Student: I have two sequences in front of me. The target is HypC, a hydrogenase expression/formation protein from Alphaproteobacteria: MCMGIPMKVREVGFGYAVCDDRGAERIIDTMLVGEVKQDDWLLVFIDAAREVIAEEDALKIRDALKAVQLAMIGDGNLDHLFADLTNVAPAQSDK
The binder is an 88-residue minibinder, and this is its starting version: SNYNFLIELFSAIEGDSKALQEFLLGIVDNSDLSVKQLEKLIKAIKFLVKMYIRRIKKSGDLEKYKDQKKEYKKFAKFADELLEKYKQ

Predicted complex (target, then binder):
């Protein structure tokens, strides 16, 4: 596979990291990458980190993957979800 | 849980321009997209393909890099033409 899913590191252990995958915690094997720190971004293939990536790239990849996913789900699911999110203002991201 | 869409997407990105065209058409034909949603989808796919090509270049496979850049250009032209037809 050509890519992976970007995940933010919440916590570091010996040979693994606890990462955020779209709001859920996942345990990611970090044996193939160098030093990993809290708040790093990892490009994850299945359950293993392949690369430590820049936050800018991680956020863009995450947004692009979300856009594809939402397009495949269709309008009905999108409209329902956004109705719920509209009642909750974007957090600190709306400057 | 949603690994199936990732498998389809990543397989298309690793393929030729026809694989990407078929992936895009599959979504368009089976989803009721607005013009803005289609434009965003095309931008997202283009970005992901560029990231794949960047990784090929970094790996040092310059022949594959040249080949994949050529396939990207074919896909980008197809996608831009599809968007123009969709607006009409």
Where do they meet?

Tutor: On a mostly greasy patch of the target. Helix 1 of the binder lies along the target's N-terminal residues (M1 to I5) and its helix residues L65, V68, Q69 and M72. Helix 2 and the loop after it reach the target's A71 and M72, while helix 3 runs past A64, I61, K60 and D57. Keep in mind that a structure prediction model supplies both the poses and the verdicts on binding here; no assay has measured any of it.

Student: Then let me start with N2M. N2 sits in the loop before helix 1 and only grazes the target's Q69. Is this swap bad news for the binding of the binder?

Tutor: Neither good nor bad, by the prediction: it ties with the starting design, which stays the running best. M2 grazes the target's R22 as well as Q69, still a light touch. That may be why so little changes.

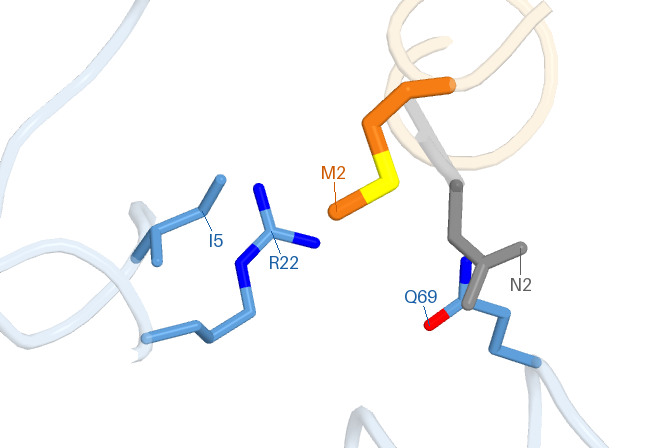
N2M in close-up, with the old side chain in gray, the new one in orange and the target's I5, R22 and Q69 in blue. In every panel, a dashed line is a polar contact in that particular model; the text counts only contacts that most of the models share.

Student: Next, a triple mutant, Y3R+F5L+L41N. Y3 has no steady contact, F5 on helix 1 packs against the target's V68, Q69 and M72, and L41 on helix 3 packs against V68 and A71. True or false: it would outperform the running best in binding the target?

Tutor: False; it is predicted to underperform. L5 keeps only M72, N41 merely grazes V68 and A71, and the whole pose shifts. Losing greasy contact at 5 and 41 is a plausible reason, but the three swaps came together, so none can be blamed alone.

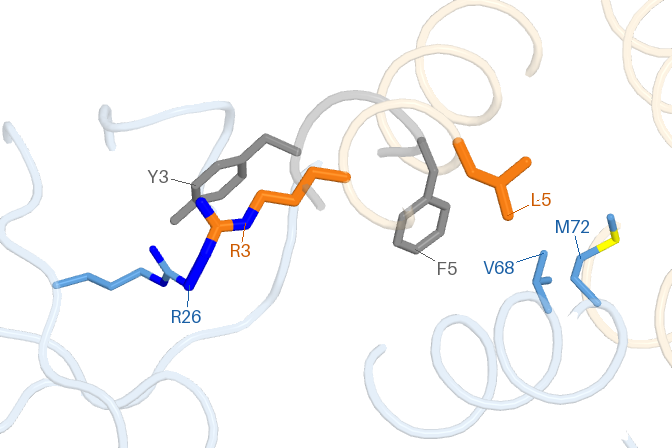
Y3R and F5L in close-up, with the target's R26, V68 and M72.

Student: What about F5W by itself, from the same starting design, with F5 still on V68, Q69 and M72? Could you give me your verdict: a help, a hindrance, or neither?

Tutor: A help, by the prediction, and F5W becomes the running best. W5 keeps all three contacts and adds the target's L65. The likely reason is size: tryptophan is a larger aromatic and can cover more of a greasy surface.

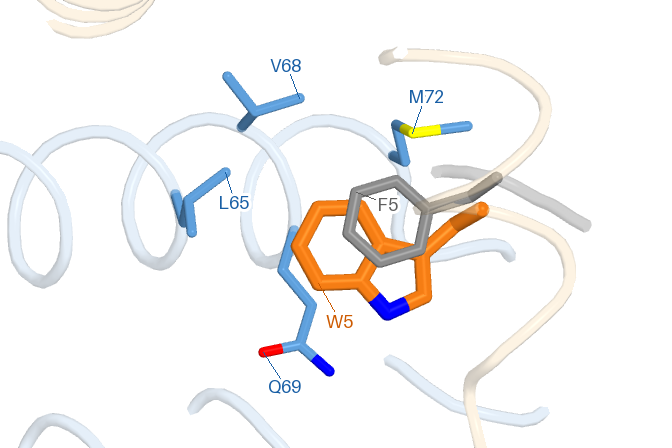
F5W in close-up, with the target's L65, V68, Q69 and M72.

Student: Now N2M again, this time with W5 in place. In this pose N2 has no steady contact. Should the swap be avoided?

Tutor: No, it is now expected to boost binding, and the running best becomes F5W+N2M. M2 grazes R22 and Q69, while W5 gives up L65. A greasy side chain in place of a polar one may suit this edge, but such light contacts don't really explain why the swap helps here and tied before.

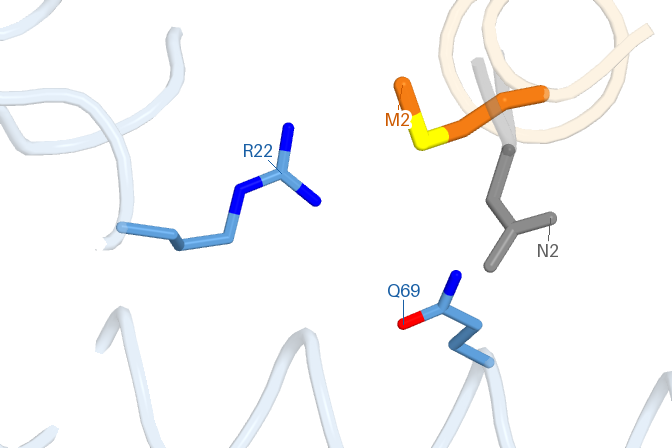
N2M in close-up on the F5W background, with the target's R22 and Q69.

Student: On helix 3, M51 packs against the target's D57 and I61. Is M51L likely to make the binder stickier toward the target?

Tutor: No, likely less sticky, according to the model, so the running best stands. L51 holds I61 but loses D57, even though the binder's Q37 picks up the target's F82. Leucine's side chain is shorter than methionine's, which may be why it reaches less.

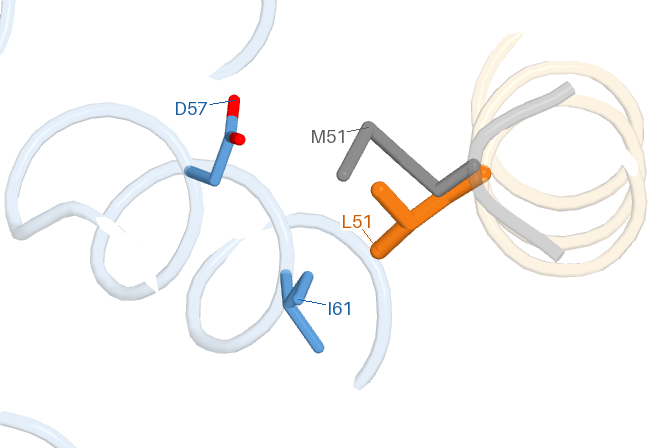
M51L in close-up, with the target's D57 and I61.

Student: E8, on helix 1, has no steady contact. Would E8R, which reverses its charge, be bad news for binding?

Tutor: Neither good nor bad; a tie is predicted, and the running best is unchanged. R8 just grazes the target's M72, and W5 regains L65. With no charged partner in contact before or after, the flipped charge has little to act on.

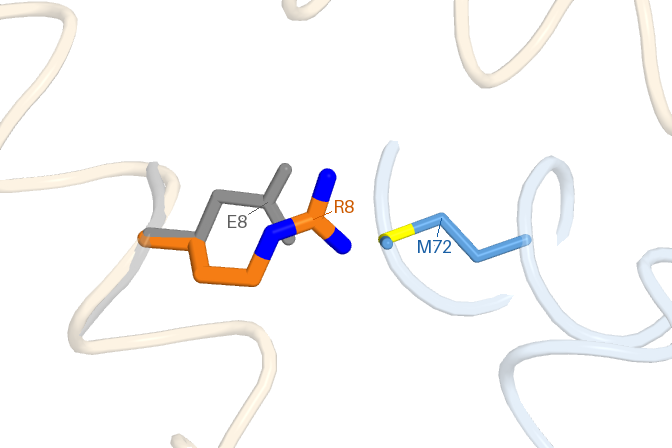
E8R in close-up, with the target's M72.

Student: True or false: I7V would outperform the running best? I7 is on helix 1, against the target's F45.

Tutor: False, the two are predicted to tie, and nothing is carried forward. V7 still packs against F45. Both side chains are greasy and differ little in size, so the contact probably survives the trim.

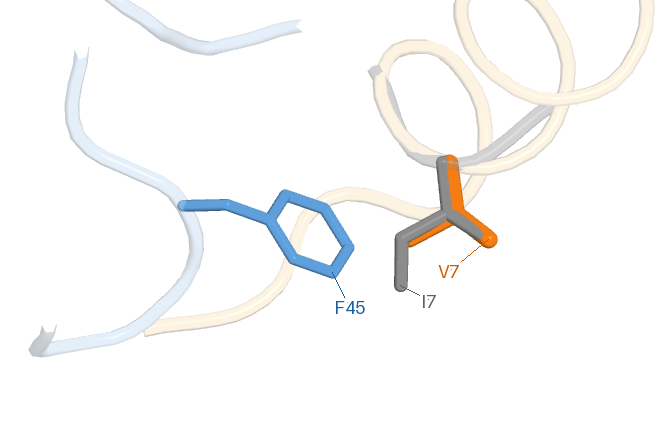
I7V in close-up, with the target's F45.

Student: Another triple: L33Y+F47A+Y52M. L33, in the loop after helix 2, packs on the target's A71. On helix 3, F47 packs on K60 and I61, and Y52 packs on M1 and M3 and hydrogen-bonds to the backbone of M1. What's your verdict: help, hindrance or neither?

Tutor: A hindrance, and a large one in the prediction; the running best stays. Y33 actually gains contacts, with M72 and G74 added to A71. But A47 touches nothing steadily, M52 loses the hydrogen bond while still packing on M1, C2 and M3, and the pose shifts. Alanine is probably too small to fill phenylalanine's place, though the bundle doesn't show how much each swap costs.

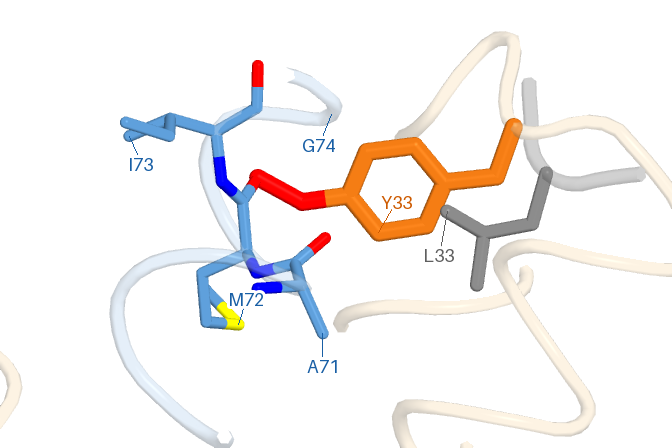
L33Y in close-up, with the target's A71, M72, I73 and G74.

Student: Should E14I+I45R+R55H be avoided? E14, on helix 1, hydrogen-bonds to the backbone of the target's M3. On helix 3, I45 grazes V68, and R55 packs on M1, L43 and E51, hydrogen-bonds to the backbone of C2 and forms a salt bridge with E51.

Tutor: Yes, predicted binding drops sharply, and the running best is kept. The model can't settle on a trustworthy pose for this mutant, so there are no new contacts to interpret. Two polar anchors and a greasy residue changed at once, and this result can't separate them.

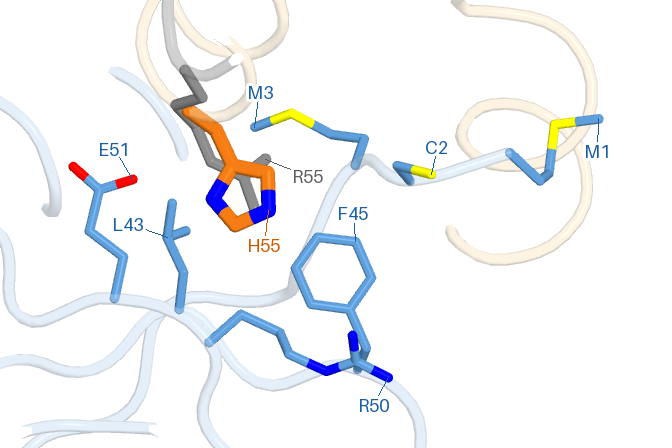
R55H in close-up, with the target's M1, C2, M3, L43, F45, R50 and E51.

Student: Let me isolate position 55, then. R55V puts a greasy side chain where that arginine makes all those contacts. Is it likely to make the binder stickier?

Tutor: No, likely less sticky in the model's view, so R55 stays in the running best. V55 packs only on M1. The hydrogen bond to C2 and the salt bridge with E51 are gone, and Y52 no longer packs on M1. Valine has no charge to offer E51, which probably accounts for much of the loss.

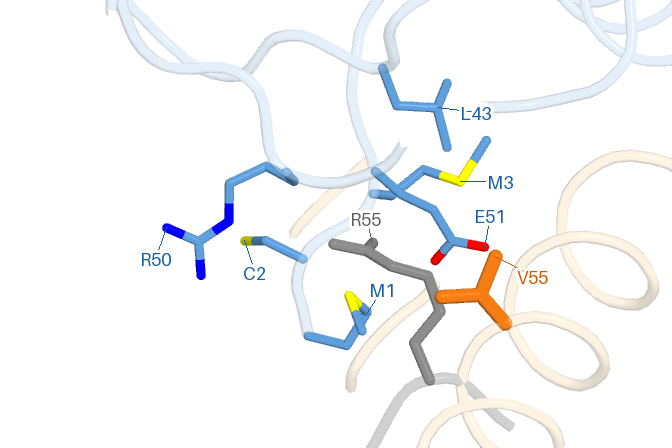
R55V in close-up, with the target's M1, C2, M3, L43, R50 and E51.

Student: Three more on helix 3: A44S+K58F+S59T. A44 packs on the target's A64, K58 has no steady contact, and S59 grazes M1. Is this mutant bad news?

Tutor: Yes, bad news as predicted, and it is not carried forward. S44 still packs on A64, while F58 and T59 touch nothing steadily. The visible losses are elsewhere: R55 drops M1 and its hydrogen bond to C2, and F10 drops I5. Those losses fit the drop, but the contacts don't show which swap causes them.

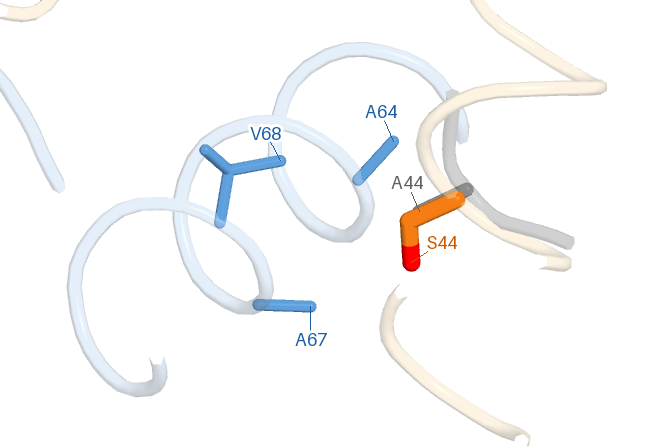
A44S in close-up, with the target's A64, A67 and V68.

Student: True or false: F10L would outperform the running best? F10, on helix 1, packs against the target's M3, G4, I5, F45 and L65.

Tutor: False; it is predicted to underperform badly, and F10 stays. L10 keeps M3, G4 and F45 but loses I5 and L65. I13 and Y52 also lose their packing on M3 and M1. Leucine is smaller and not aromatic, so it probably leaves part of this pocket unfilled.

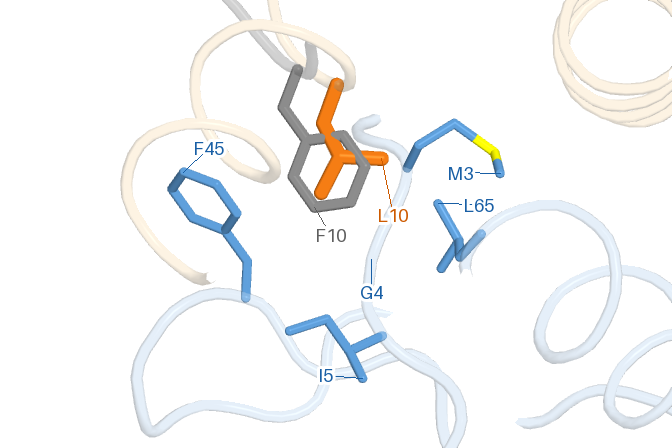
F10L in close-up, with the target's M3, G4, I5, F45 and L65.

Student: I27L looks gentle. I27 is on helix 2, packed on the target's A71 and M72. A help, a hindrance, or neither?

Tutor: A hindrance, and again a large one by prediction; the running best holds. L27 keeps M72 but loses A71, and F10 loses I5. The two side chains are equally greasy and equal in size, so shape may matter here, but these small contact changes don't fully explain so big a drop.

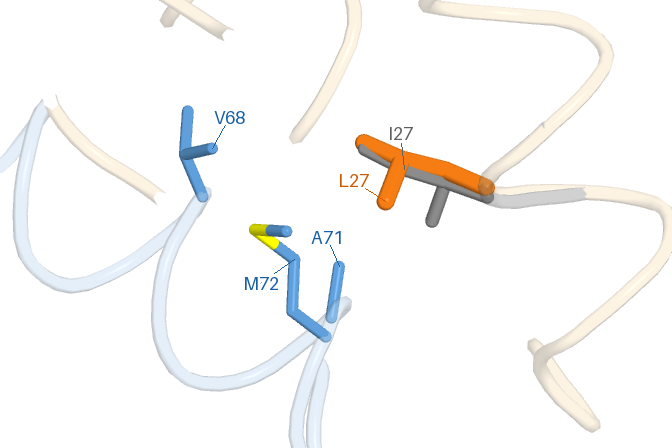
I27L in close-up, with the target's V68, A71 and M72.

Student: And E14I alone, which removes the hydrogen bond to the backbone of M3. Should it be avoided?

Tutor: Yes, predicted binding falls steeply, and E14 remains. I14 only grazes M3, the pose shifts, and W5 loses V68 and Q69. Isoleucine can't make that hydrogen bond, which is the likeliest root of the trouble.

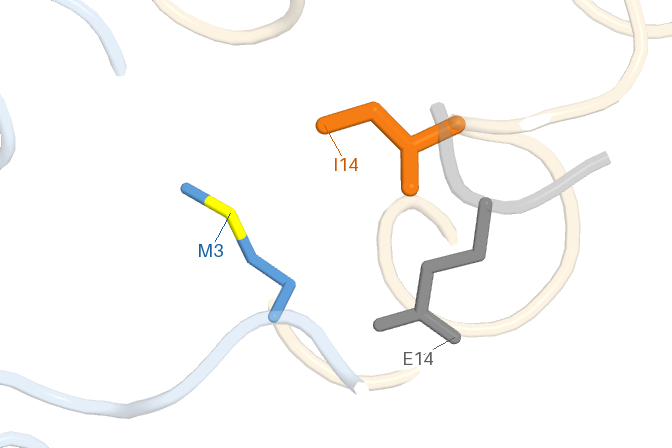
E14I in close-up, with the target's M3.

Student: Next, Y3P+D32N+F47I. Y3 grazes the target's R26, D32, in the loop after helix 2, has no steady contact, and F47 packs on K60 and I61. Is this mutant likely to be stickier?

Tutor: Yes, likely stickier, says the model, and all three swaps join the running best. P3 touches nothing steadily, N32 grazes K95, and I47 packs on A64 instead of K60 and I61. M2 now packs on F45 and I46. That extra greasy contact may help, but the gain belongs to the set, not to any one swap.

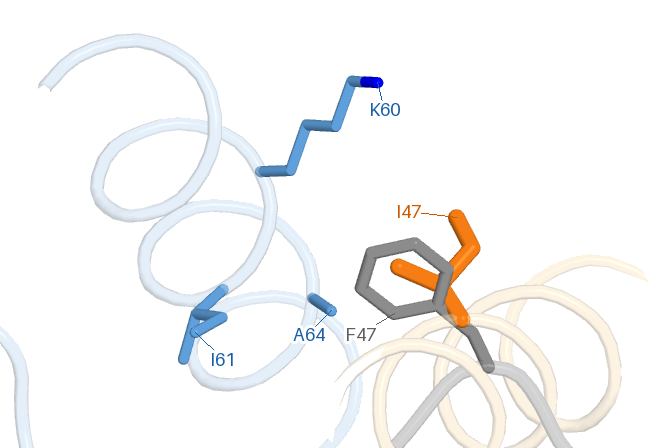
F47I in close-up, with the target's K60, I61 and A64.

Student: With those in place, I45 on helix 3 still just grazes V68. Is I45L bad news for binding?

Tutor: No, neither good nor bad: a predicted tie, so I45 stays. L45 packs properly on V68, but L9 loses its packing on that same residue. One greasy contact seems to be traded for another.

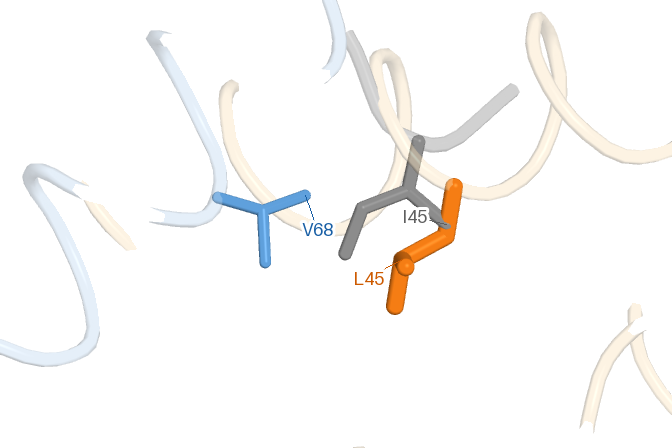
I45L in close-up, with the target's V68.

Student: True or false: S31N would outperform the running best? S31, in the loop after helix 2, hydrogen-bonds to the backbone of the target's A71.

Tutor: False, the two are expected to tie, and S31 is kept. N31 hydrogen-bonds to the backbone of G74 instead. Both side chains are polar, so one hydrogen bond probably stands in for the other.

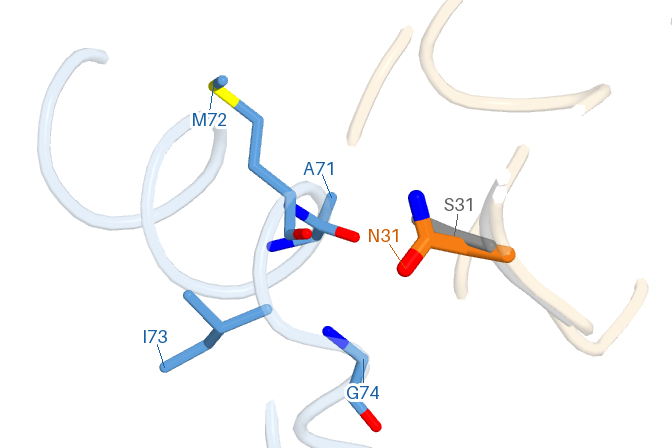
S31N in close-up, with the target's A71, M72, I73 and G74.

Student: So which design ends up on top?

Tutor: The starting design plus N2M, Y3P, F5W, D32N and F47I, predicted to bind far better than the start: SMPNWLIELFSAIEGDSKALQEFLLGIVDNSNLSVKQLEKLIKAIKILVKMYIRRIKKSGDLEKYKDQKKEYKKFAKFADELLEKYKQ

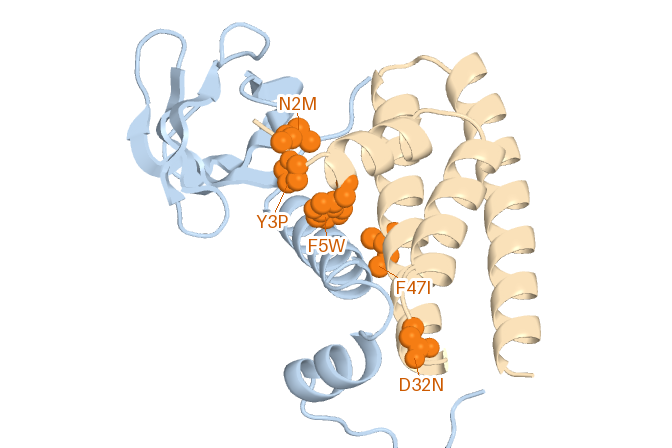
The whole final complex, with the target in pale blue, the binder in pale orange and the side chains that differ from the start as orange spheres.

Student: What does this target want from a binder, then?

Tutor: The predictions favor a greasy core with a few well-placed polar anchors. On helix 1, they favor large aromatics at 5 and 10: tryptophan at 5 against V68, Q69 and M72, and phenylalanine at 10 among M3, G4, I5, F45 and L65. Avoid trimming F10 to leucine. Methionine at 2 suits the edge near F45 and I46, though its benefit depended on the rest of the design.

On helix 2, keep isoleucine at 27, against A71 and M72. On helix 3, keep methionine at 51, which reaches both D57 and I61. Position 47 accepts isoleucine in a winning set, while alanine there appeared only in a losing one, so a mid-sized greasy residue looks the safer choice.

The polar anchors are E14, which bonds to the backbone of M3, and R55, which pairs with E51 and bonds to the backbone of C2. Greasy replacements at either are predicted to cost binding, steeply at 14. At 31, a serine or an asparagine serves, each with a hydrogen bond to the target's backbone.

Positions 7, 8 and 45 tolerate the single swaps tried, so they offer some freedom. Doubt remains over 3, 32, 33, 41, 44, 52, 58 and 59, which changed only in company.